Substitutions in a minibinder against ribosome hibernation promoting factor

The target was ribosome hibernation promoting factor from Verrucomicrobiota, possibly a single domain of it. Proteins of this family help bacteria hold their ribosomes in an inactive state.

Target sequence: MNGQINITGINLELTEALKNYVNEKAAKLFEHNDRIIRANFDLEYIPTKAPEQSFVAKSTIEIAGPNIVLSVTSADLYKSIDELMDKLIRQIRRAHRLEKEKRNHPQDIDIGDDIPKTK

Starting binder, 72 residues in three helices: SEEEEELREERLRIFQEMQRLMREFDELAEEVKKRNPRLAERFYRGLAKARSMREFVEMLREFIREMRRLLA

Co-folded model of the target and the binder:
């Protein structure tokens, strides 16, 4: 099985309906990069903030390589989740492309003086 | 501002209604799952089409009505 999805909530109930919504959106992330180990999502309702700051969707994507950490805040929980997923997909695709380039051009690795560049 | 207070109140009302309907949806979907797991999955998948809390609430109401009919 590829990847694990963890969801936590602060000041909101993680019903099966909400978890399924996040899972359906997050499943697409794994399609774009097979090096993802785990996708973590934190959802928060902050009633004391201004409306445009009241719903936070944050993610930490654990990937072979540097982790991806993104956060989106808006006045609508579902808009925060959707925008977060769009931004994550872009970063995950970027990470995939960089890993492909790295495998084709090993001079991007600091190996030392004794190894000549192939290009 | 008066506009900000109205927006905050509307968001809270929609959020509270959404939370309530999600609990009812889950309860009904568990009963549907006992009869037809693929149908229950279709109800959950349908919710993924929502693009706002308001749309989600509307879908929840529709799906709850439908599940109540199926279980009656």
């Amino acid at each position: 099985m590829n990847g694990q999805i963890n969801i936590t909530g602060i000041n909101l109930e993680l019903t099966e309906a909400l978890k399924n919504y996040v899972n359906e959106k997050a499943a697409k992330l794994f399609e774009h990069n097979d090096r993802i180990i785990r996708a973590n999502f934190d959802l928060e309702y902050i009633p004391t903030k201004a409306p445009e700051q009241s719903f936070v969707a944050k993610s930490t994507i654990e990937i072979a390589g540097p982790n991806i950490v993104l956060s989106v805040t808006s006045a609508d929980l579902y808009k925060s989740i959707d925008e977060l997923m769009d931004k994550l997909i872009r970063q995950i695709r970027r990470a995939h492309r960089l890993e492909k380039e790295k495998r084709n051009h090993p001079q991007d690795i600091d190996i030392g003086d004794d190894i000549p560049k192939t290009k | 501002s008066e506009e900000e207070e109205e927006l905050r109140e509307e968001r809270l009302r929609i959020f509270q209604e959404m939370q309530r309907l999600m609990r009812e949806f889950d309860e009904l979907a568990e009963e549907v799952k006992k009869r037809n797991p693929r149908l229950a999955e279709r109800f959950y998948r349908g919710l993924a089409k929502a693009r706002s809390m308001r749309e989600f609430v509307e879908m929840l109401r529709e799906f709850i009505r439908e599940m109540r009919r199926l279980l009656a």

The site on the target spanned two helical stretches (Glu16 to Lys25 and Leu77 to Asp82), the strand residues Tyr45, Ser54 and Phe55, and loops including Glu13, Thr15, Pro51, Ala75 and Asp76. All structures and binding effects described here were predicted by computation, and none was measured. In each trial a script introduced substitutions into the best binder so far, the incumbent, and the variant was compared with it.

1. M22L+R45K was predicted to weaken binding, so the starting design remained the incumbent. In the binder's first helix, Met22 had lain against target Thr15, Ala17 and Leu18, whereas leucine reached only Thr15. Lys45, in the second helix, rested on target Glu24, which arginine had only grazed. Binder Gln19 gained a backbone hydrogen bond to target Glu13, but binder Arg11 lost one to target Ala75, and binder Met53 left target Leu77. Branched leucine may have fitted poorly, although neither substitution was tested alone.

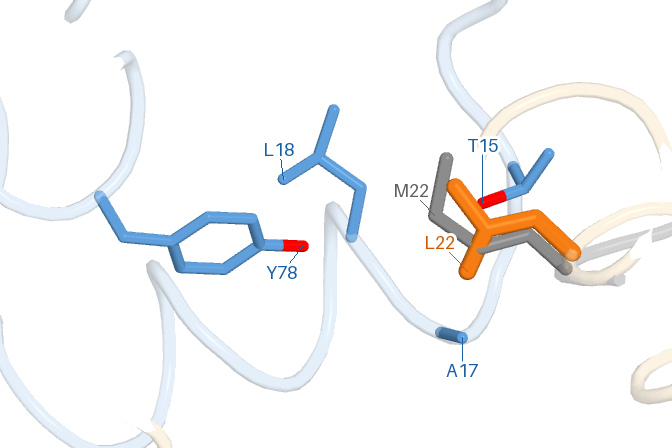
M22L beside target Thr15, Ala17, Leu18 and Tyr78, with the old side chain in gray, the new one in orange and target residues in blue. Here and below, any dashes link polar atoms that lie close in one sampled model; the description keeps to bonds found in a majority of the models.

2. E4Q was predicted to be harmless but brought no gain, and was not kept. Near the start of the first helix, glutamate and glutamine both just brushed target Pro51, suggesting that the charge contributed little.

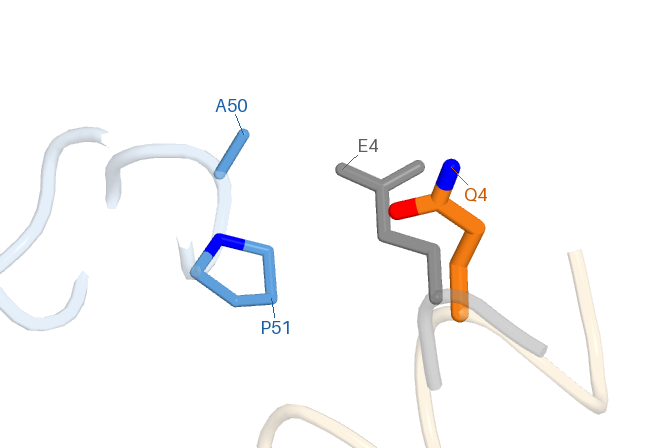
E4Q near target Ala50 and Pro51.

3. E4N likewise left predicted binding about the same and was set aside. The shorter amide made the same marginal contact with target Pro51, so side-chain length also seemed unimportant here.

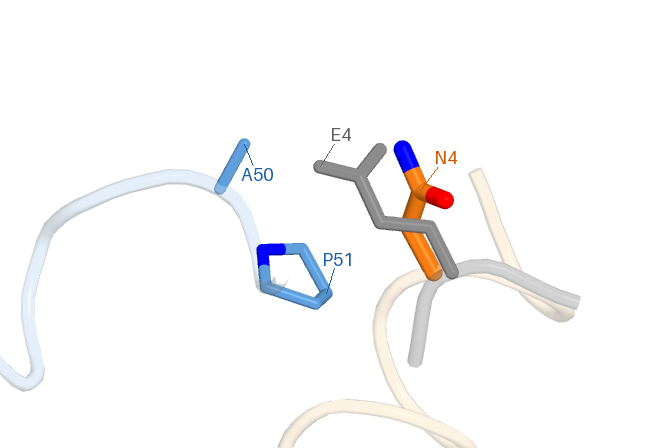
E4N near target Ala50 and Pro51.

4. M22N+N36D was predicted to strengthen binding and became the incumbent. Asn22 gave up methionine's contact with target Leu18, stayed against Thr15 and Ala17, and formed a hydrogen bond to Thr15. Binder Gln19 again bonded to the backbone of target Glu13. Position 36, in a binder loop, had no lasting target contact with either residue. A small amide plausibly suited the polar threonine, although a contribution from Asp36 could not be excluded.

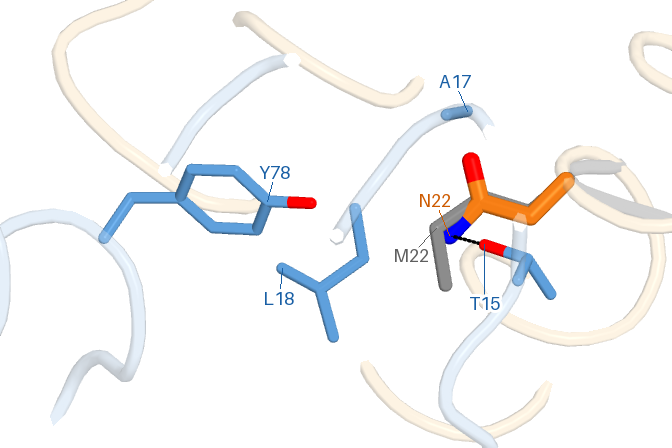
M22N with target Thr15, Ala17, Leu18 and Tyr78.

5. R11Q was predicted to be helpful and was carried forward. In the incumbent, this first-helix arginine had simply rested on target Ala75. Glutamine hydrogen-bonded to target Ser54 and the backbones of Pro51 and Ala75, while lying against Pro51 and Phe55. Binder Arg8 also gained a bond to the backbone of target Lys49, although binder Tyr44 lost its backbone bond to target Asn20. The gain belonged to this single substitution, perhaps because a shorter, neutral side chain fitted between the target loops more easily.

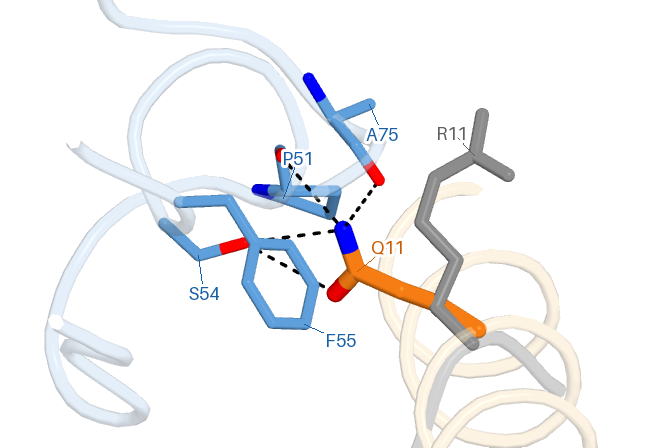
R11Q among target Pro51, Ser54, Phe55 and Ala75.

6. E27R made no appreciable difference to predicted binding and was not retained. Neither residue at this first-helix position engaged the target consistently, which probably explained why a charge reversal was tolerated.

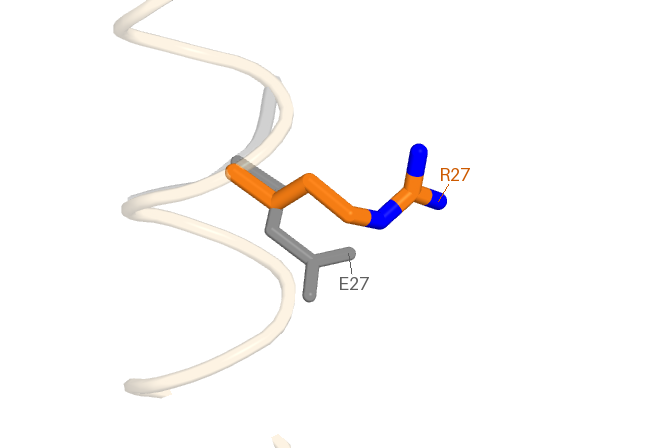
E27R, with no target residue close enough to be drawn.

7. E4D+R8E was predicted to be harmful and was rejected. Binder Arg8, in the first helix, had donated hydrogen bonds to the backbone of target Pro47 and Lys49. Glutamate, whose carboxylate cannot donate to carbonyls, kept only the contact with Pro51. Asp4 loosened its own contact with that proline, while binder Tyr44 regained its bond to target Asn20. Given the earlier tolerance at position 4, losing Arg8 was the likelier cause.

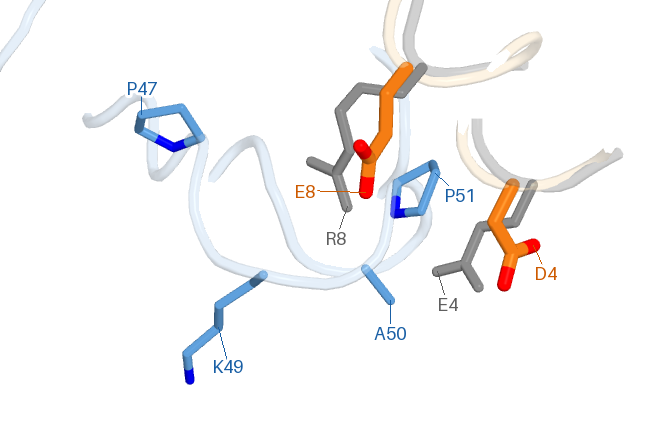
R8E and E4D beside target Pro47, Lys49, Ala50 and Pro51.

8. With L70I, predicted binding was essentially unchanged, and the incumbent stood. This conservative exchange lay near the end of the third helix, where neither side chain held a contact with the target.

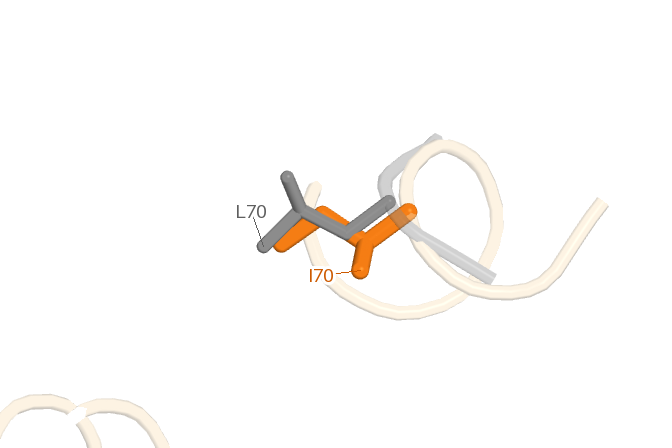
L70I, with no target residue near enough to show.

9. Y44R+R51M was predicted to weaken binding greatly and was discarded. The ring of Tyr44, in the second helix, had covered target Glu16, Ala17 and Asn20. Arginine kept only Asn20 and formed a salt bridge with Glu24. In the following binder loop, methionine lost the salt bridge from Arg51 to target Asp82, and binder Leu47 also left target Ala17. The new ion pair apparently could not offset these losses, whose separate costs were unresolved.

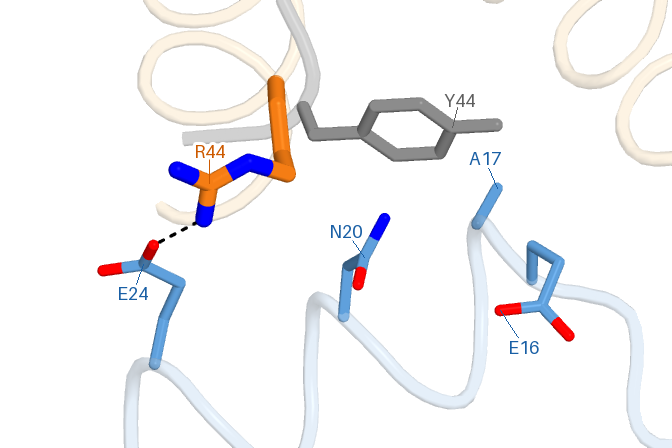
Y44R with target Glu16, Ala17, Asn20 and Glu24.

10. Y44M alone was also predicted to be harmful, though less severely, and was dropped. Methionine touched the same three target residues as tyrosine and added a backbone hydrogen bond to Asn20, while binder Phe56 lost contact with target Tyr21. These contacts did not clearly explain the decline, but a broad, rigid ring may have covered this helix better than either flexible replacement.

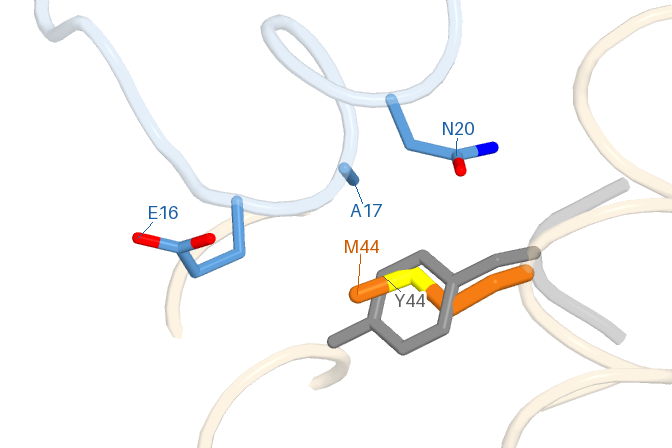
Y44M against target Glu16, Ala17 and Asn20.

11. Q11M+L12R had little predicted effect on binding and was not adopted. Met11 exchanged all of glutamine's hydrogen bonds and packing for contact with target Asp76. Binder Arg12 only skimmed target Tyr45, on which leucine had rested. The contacts did not account for this tolerance, and the result cautioned against attributing the advantage of Gln11 to hydrogen bonding alone.

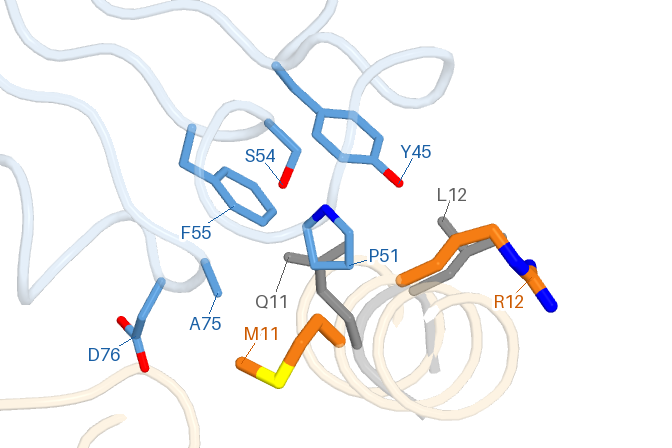
Q11M and L12R with target Tyr45, Pro51, Ser54, Phe55, Ala75 and Asp76.

12. A large loss of binding was predicted for R45Y+M53L, which was rejected. Binder Met53, at the start of the third helix, had reached target Phe55, Asp76, Leu77 and Tyr78. Leucine preserved the backbone hydrogen bond to Asp76 but packed only against Tyr78. Binder Tyr45 met target Glu24 as arginine had, without the complementary charge. Poorer filling of the hydrophobic patch was a plausible cause, though both substitutions may have contributed.

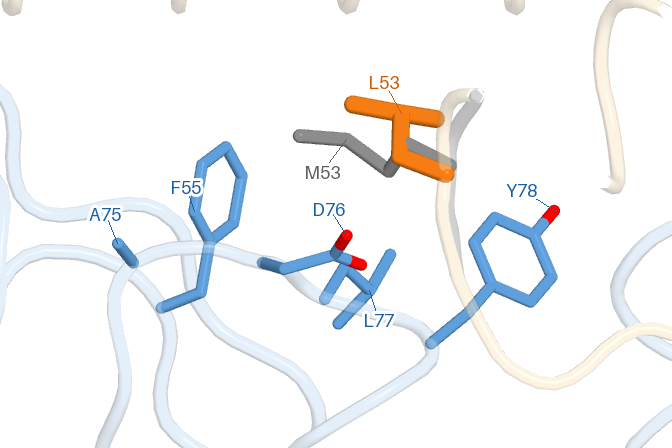
M53L beside target Phe55, Ala75, Asp76, Leu77 and Tyr78.

13. E4R+F15R was predicted to be strongly harmful and was not kept. Arg4 stayed against target Pro51. Phe15, midway along the first helix, had nestled among target Leu12, Tyr45 and Phe55, but arginine retained only Tyr45. Nearby, binder Leu12 left target Tyr45, and binder Gln19 and Arg23 lost their hydrogen bond and packing, respectively, with target Glu13. Binder Phe56 gained contact with target Ala17. Placing a charge in a nonpolar cluster probably did most of the damage.

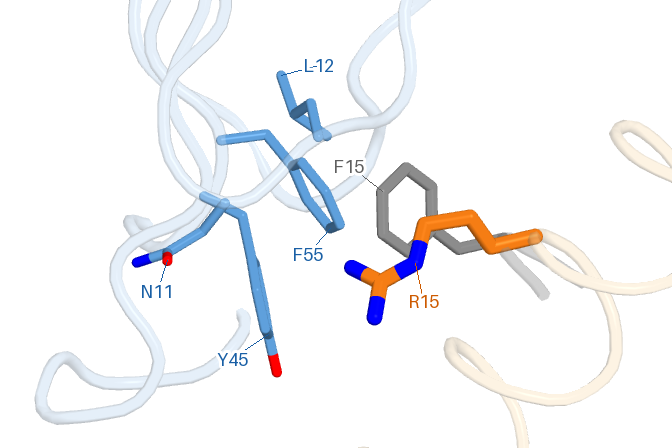
F15R with target Asn11, Leu12, Tyr45 and Phe55.

14. E4A+R51K was predicted to be harmless, without improving on the incumbent, which stayed. Ala4 scarcely reached target Pro51. Lys51 lost the salt bridge to target Asp82 and sat near the like-charged target Lys25, and binder Leu47 left target Ala17. Those two losses had also occurred in trial 9, so their tolerance here pointed toward Y44R as the larger problem there, although lysine kept a charge that methionine lacked.

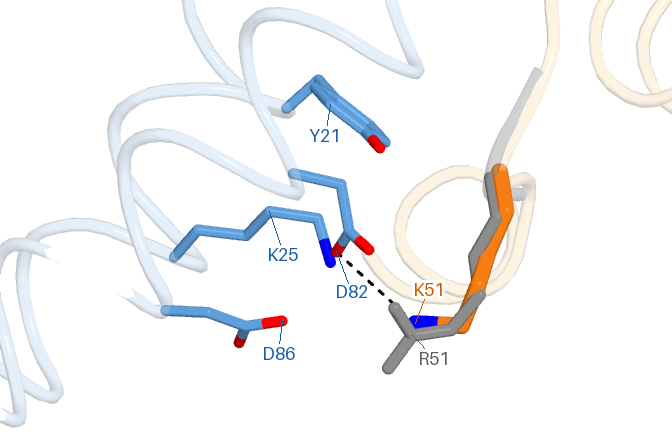
R51K among target Tyr21, Lys25, Asp82 and Asp86.

15. Weaker binding was predicted for L12F+M53I, and the pair was discarded. Binder Phe12 lay on target Tyr45 as leucine had. Ile53 kept the backbone bond and most of methionine's contacts but no longer reached target Leu77. Both branched replacements at position 53 had thus missed that residue, suggesting that the patch suited a longer, unbranched chain.

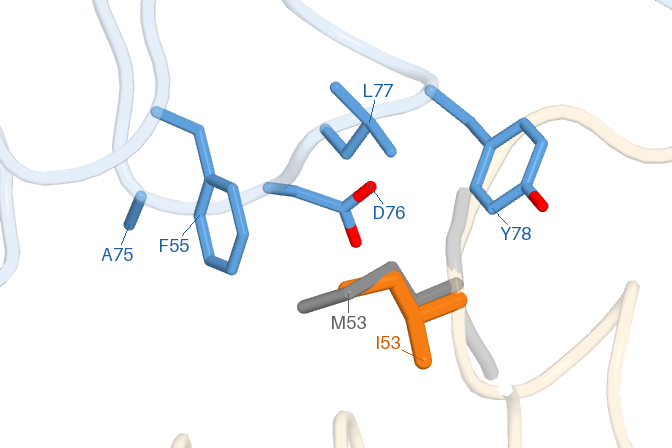
M53I beside target Phe55, Ala75, Asp76, Leu77 and Tyr78.

16. Q19V+F25Q, both in the first helix, was predicted to weaken binding sharply and was rejected. Valine could not reproduce glutamine's hydrogen bond to the backbone of target Glu13, and Gln25 largely withdrew from target Ala17. Binder Asp26 lost its bond to the Ala17 backbone, while binder Phe56 gained contact with that residue. Lost backbone bonds may have been responsible, as may destabilization of the binder's helix or core.

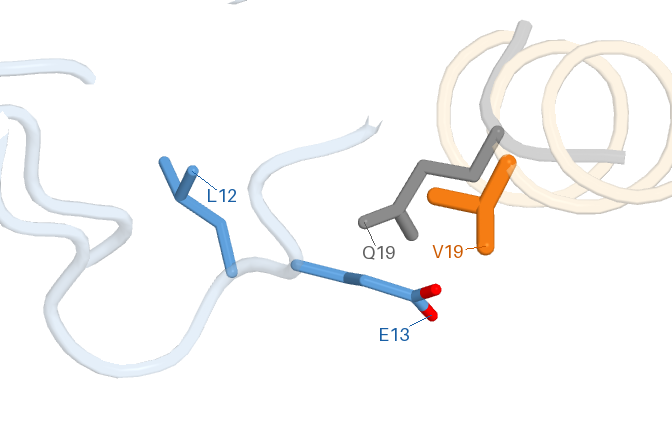
Q19V near target Leu12 and Glu13.

17. M18L+F56G was predicted to strengthen binding and became the new incumbent. Leu18, in the first helix, kept methionine's contact with target Tyr78. In the third helix, glycine removed a ring that had lain against target Tyr21 and Tyr78. Binder Ala50 now met Tyr78, whereas binder Met53 left it and binder Phe25 left target Ala17. The contacts offered no clear explanation. Relief of crowding around Tyr78 was possible, but neither substitution could be credited separately.

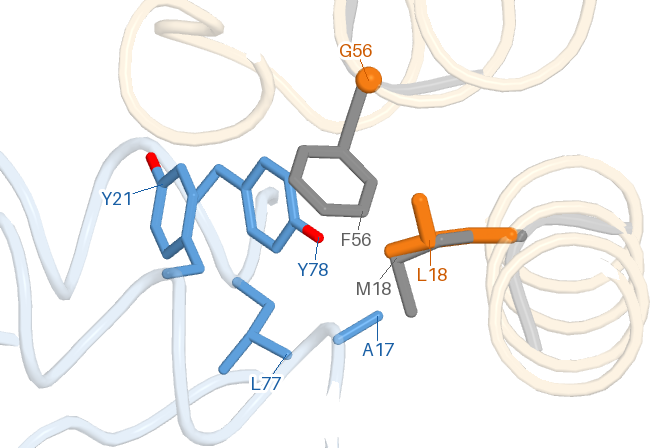
F56G and M18L with target Ala17, Tyr21, Leu77 and Tyr78.

18. L12F on its own was predicted to leave binding much as it was, and was not retained. The ring rested on target Tyr45 just as leucine had, while binder Arg51 moved away from target Lys25 and stopped packing against Asp82. Although obtained on a later incumbent, this result implicated M53I in the decline of trial 15.

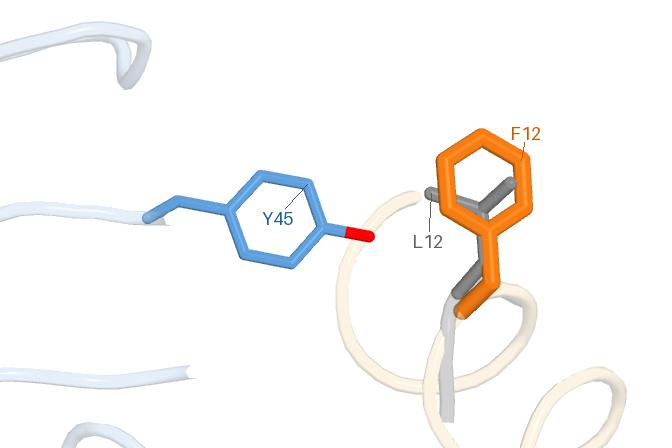
L12F against target Tyr45.

19. L7N+A48V was predicted to be neutral, so the incumbent was unchanged. Asn7, in the first helix, gave up leucine's contact with target Pro51. Val48, in the second, kept alanine's contact with target Glu24 and backbone bond to Lys25, and added packing against Lys25. Either both changes were minor or their effects cancelled.

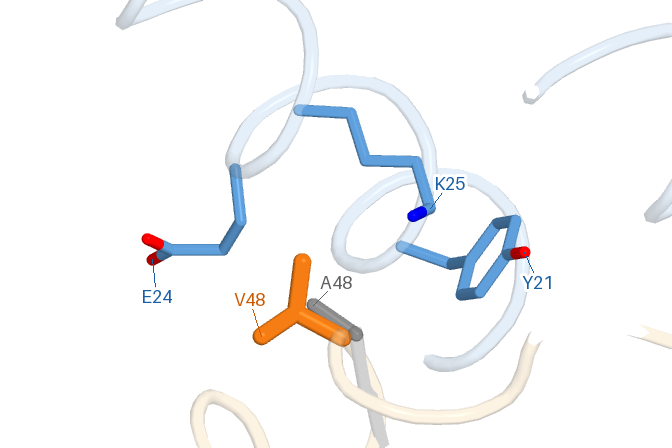
A48V beside target Tyr21, Glu24 and Lys25.

The best design carried R11Q+M18L+M22N+N36D+F56G. It was predicted to bind far more strongly than the starting design, with a confidently modelled interface.

Final sequence: SEEEEELREEQLRIFQELQRLNREFDELAEEVKKRDPRLAERFYRGLAKARSMREGVEMLREFIREMRRLLA

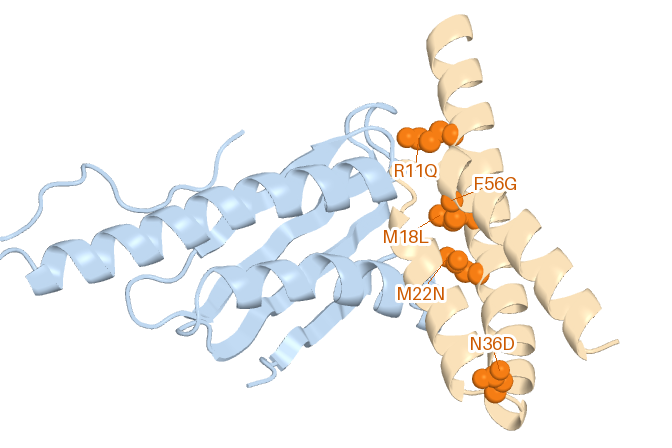
The final complex, with the target in pale blue, the binder in pale orange and the side chains that differ from the start as orange spheres.

Overall, the predictions favored three nonpolar anchors on the binder: aromatic Phe15 among target Leu12, Tyr45 and Phe55; unbranched Met53 reaching target Phe55 and Leu77; and the ring of Tyr44 over target Glu16, Ala17 and Asn20. Of these, only Tyr44 was tested in isolation. Around them, the predictions favored polar side chains able to bond to the target backbone: Arg8 at Pro47 and Lys49, Gln19 at Glu13, and Asp26, never itself substituted, at Glu16 and Ala17.

Position 11 did better with neutral glutamine than with arginine. Paired substitutions supported a small amide at 22, although its hydrogen bond to target Thr15 was absent from the final model, and leucine at 18 with glycine at 56 beside target Tyr78. Binder positions 4, 12, 27 and 70 appeared permissive. The changes to avoid, mostly inferred from pairs, were arginine at 15, flexible replacements for the ring at 44, branched residues at 53, an acid at 8, and the combined loss of Gln19 and Phe25.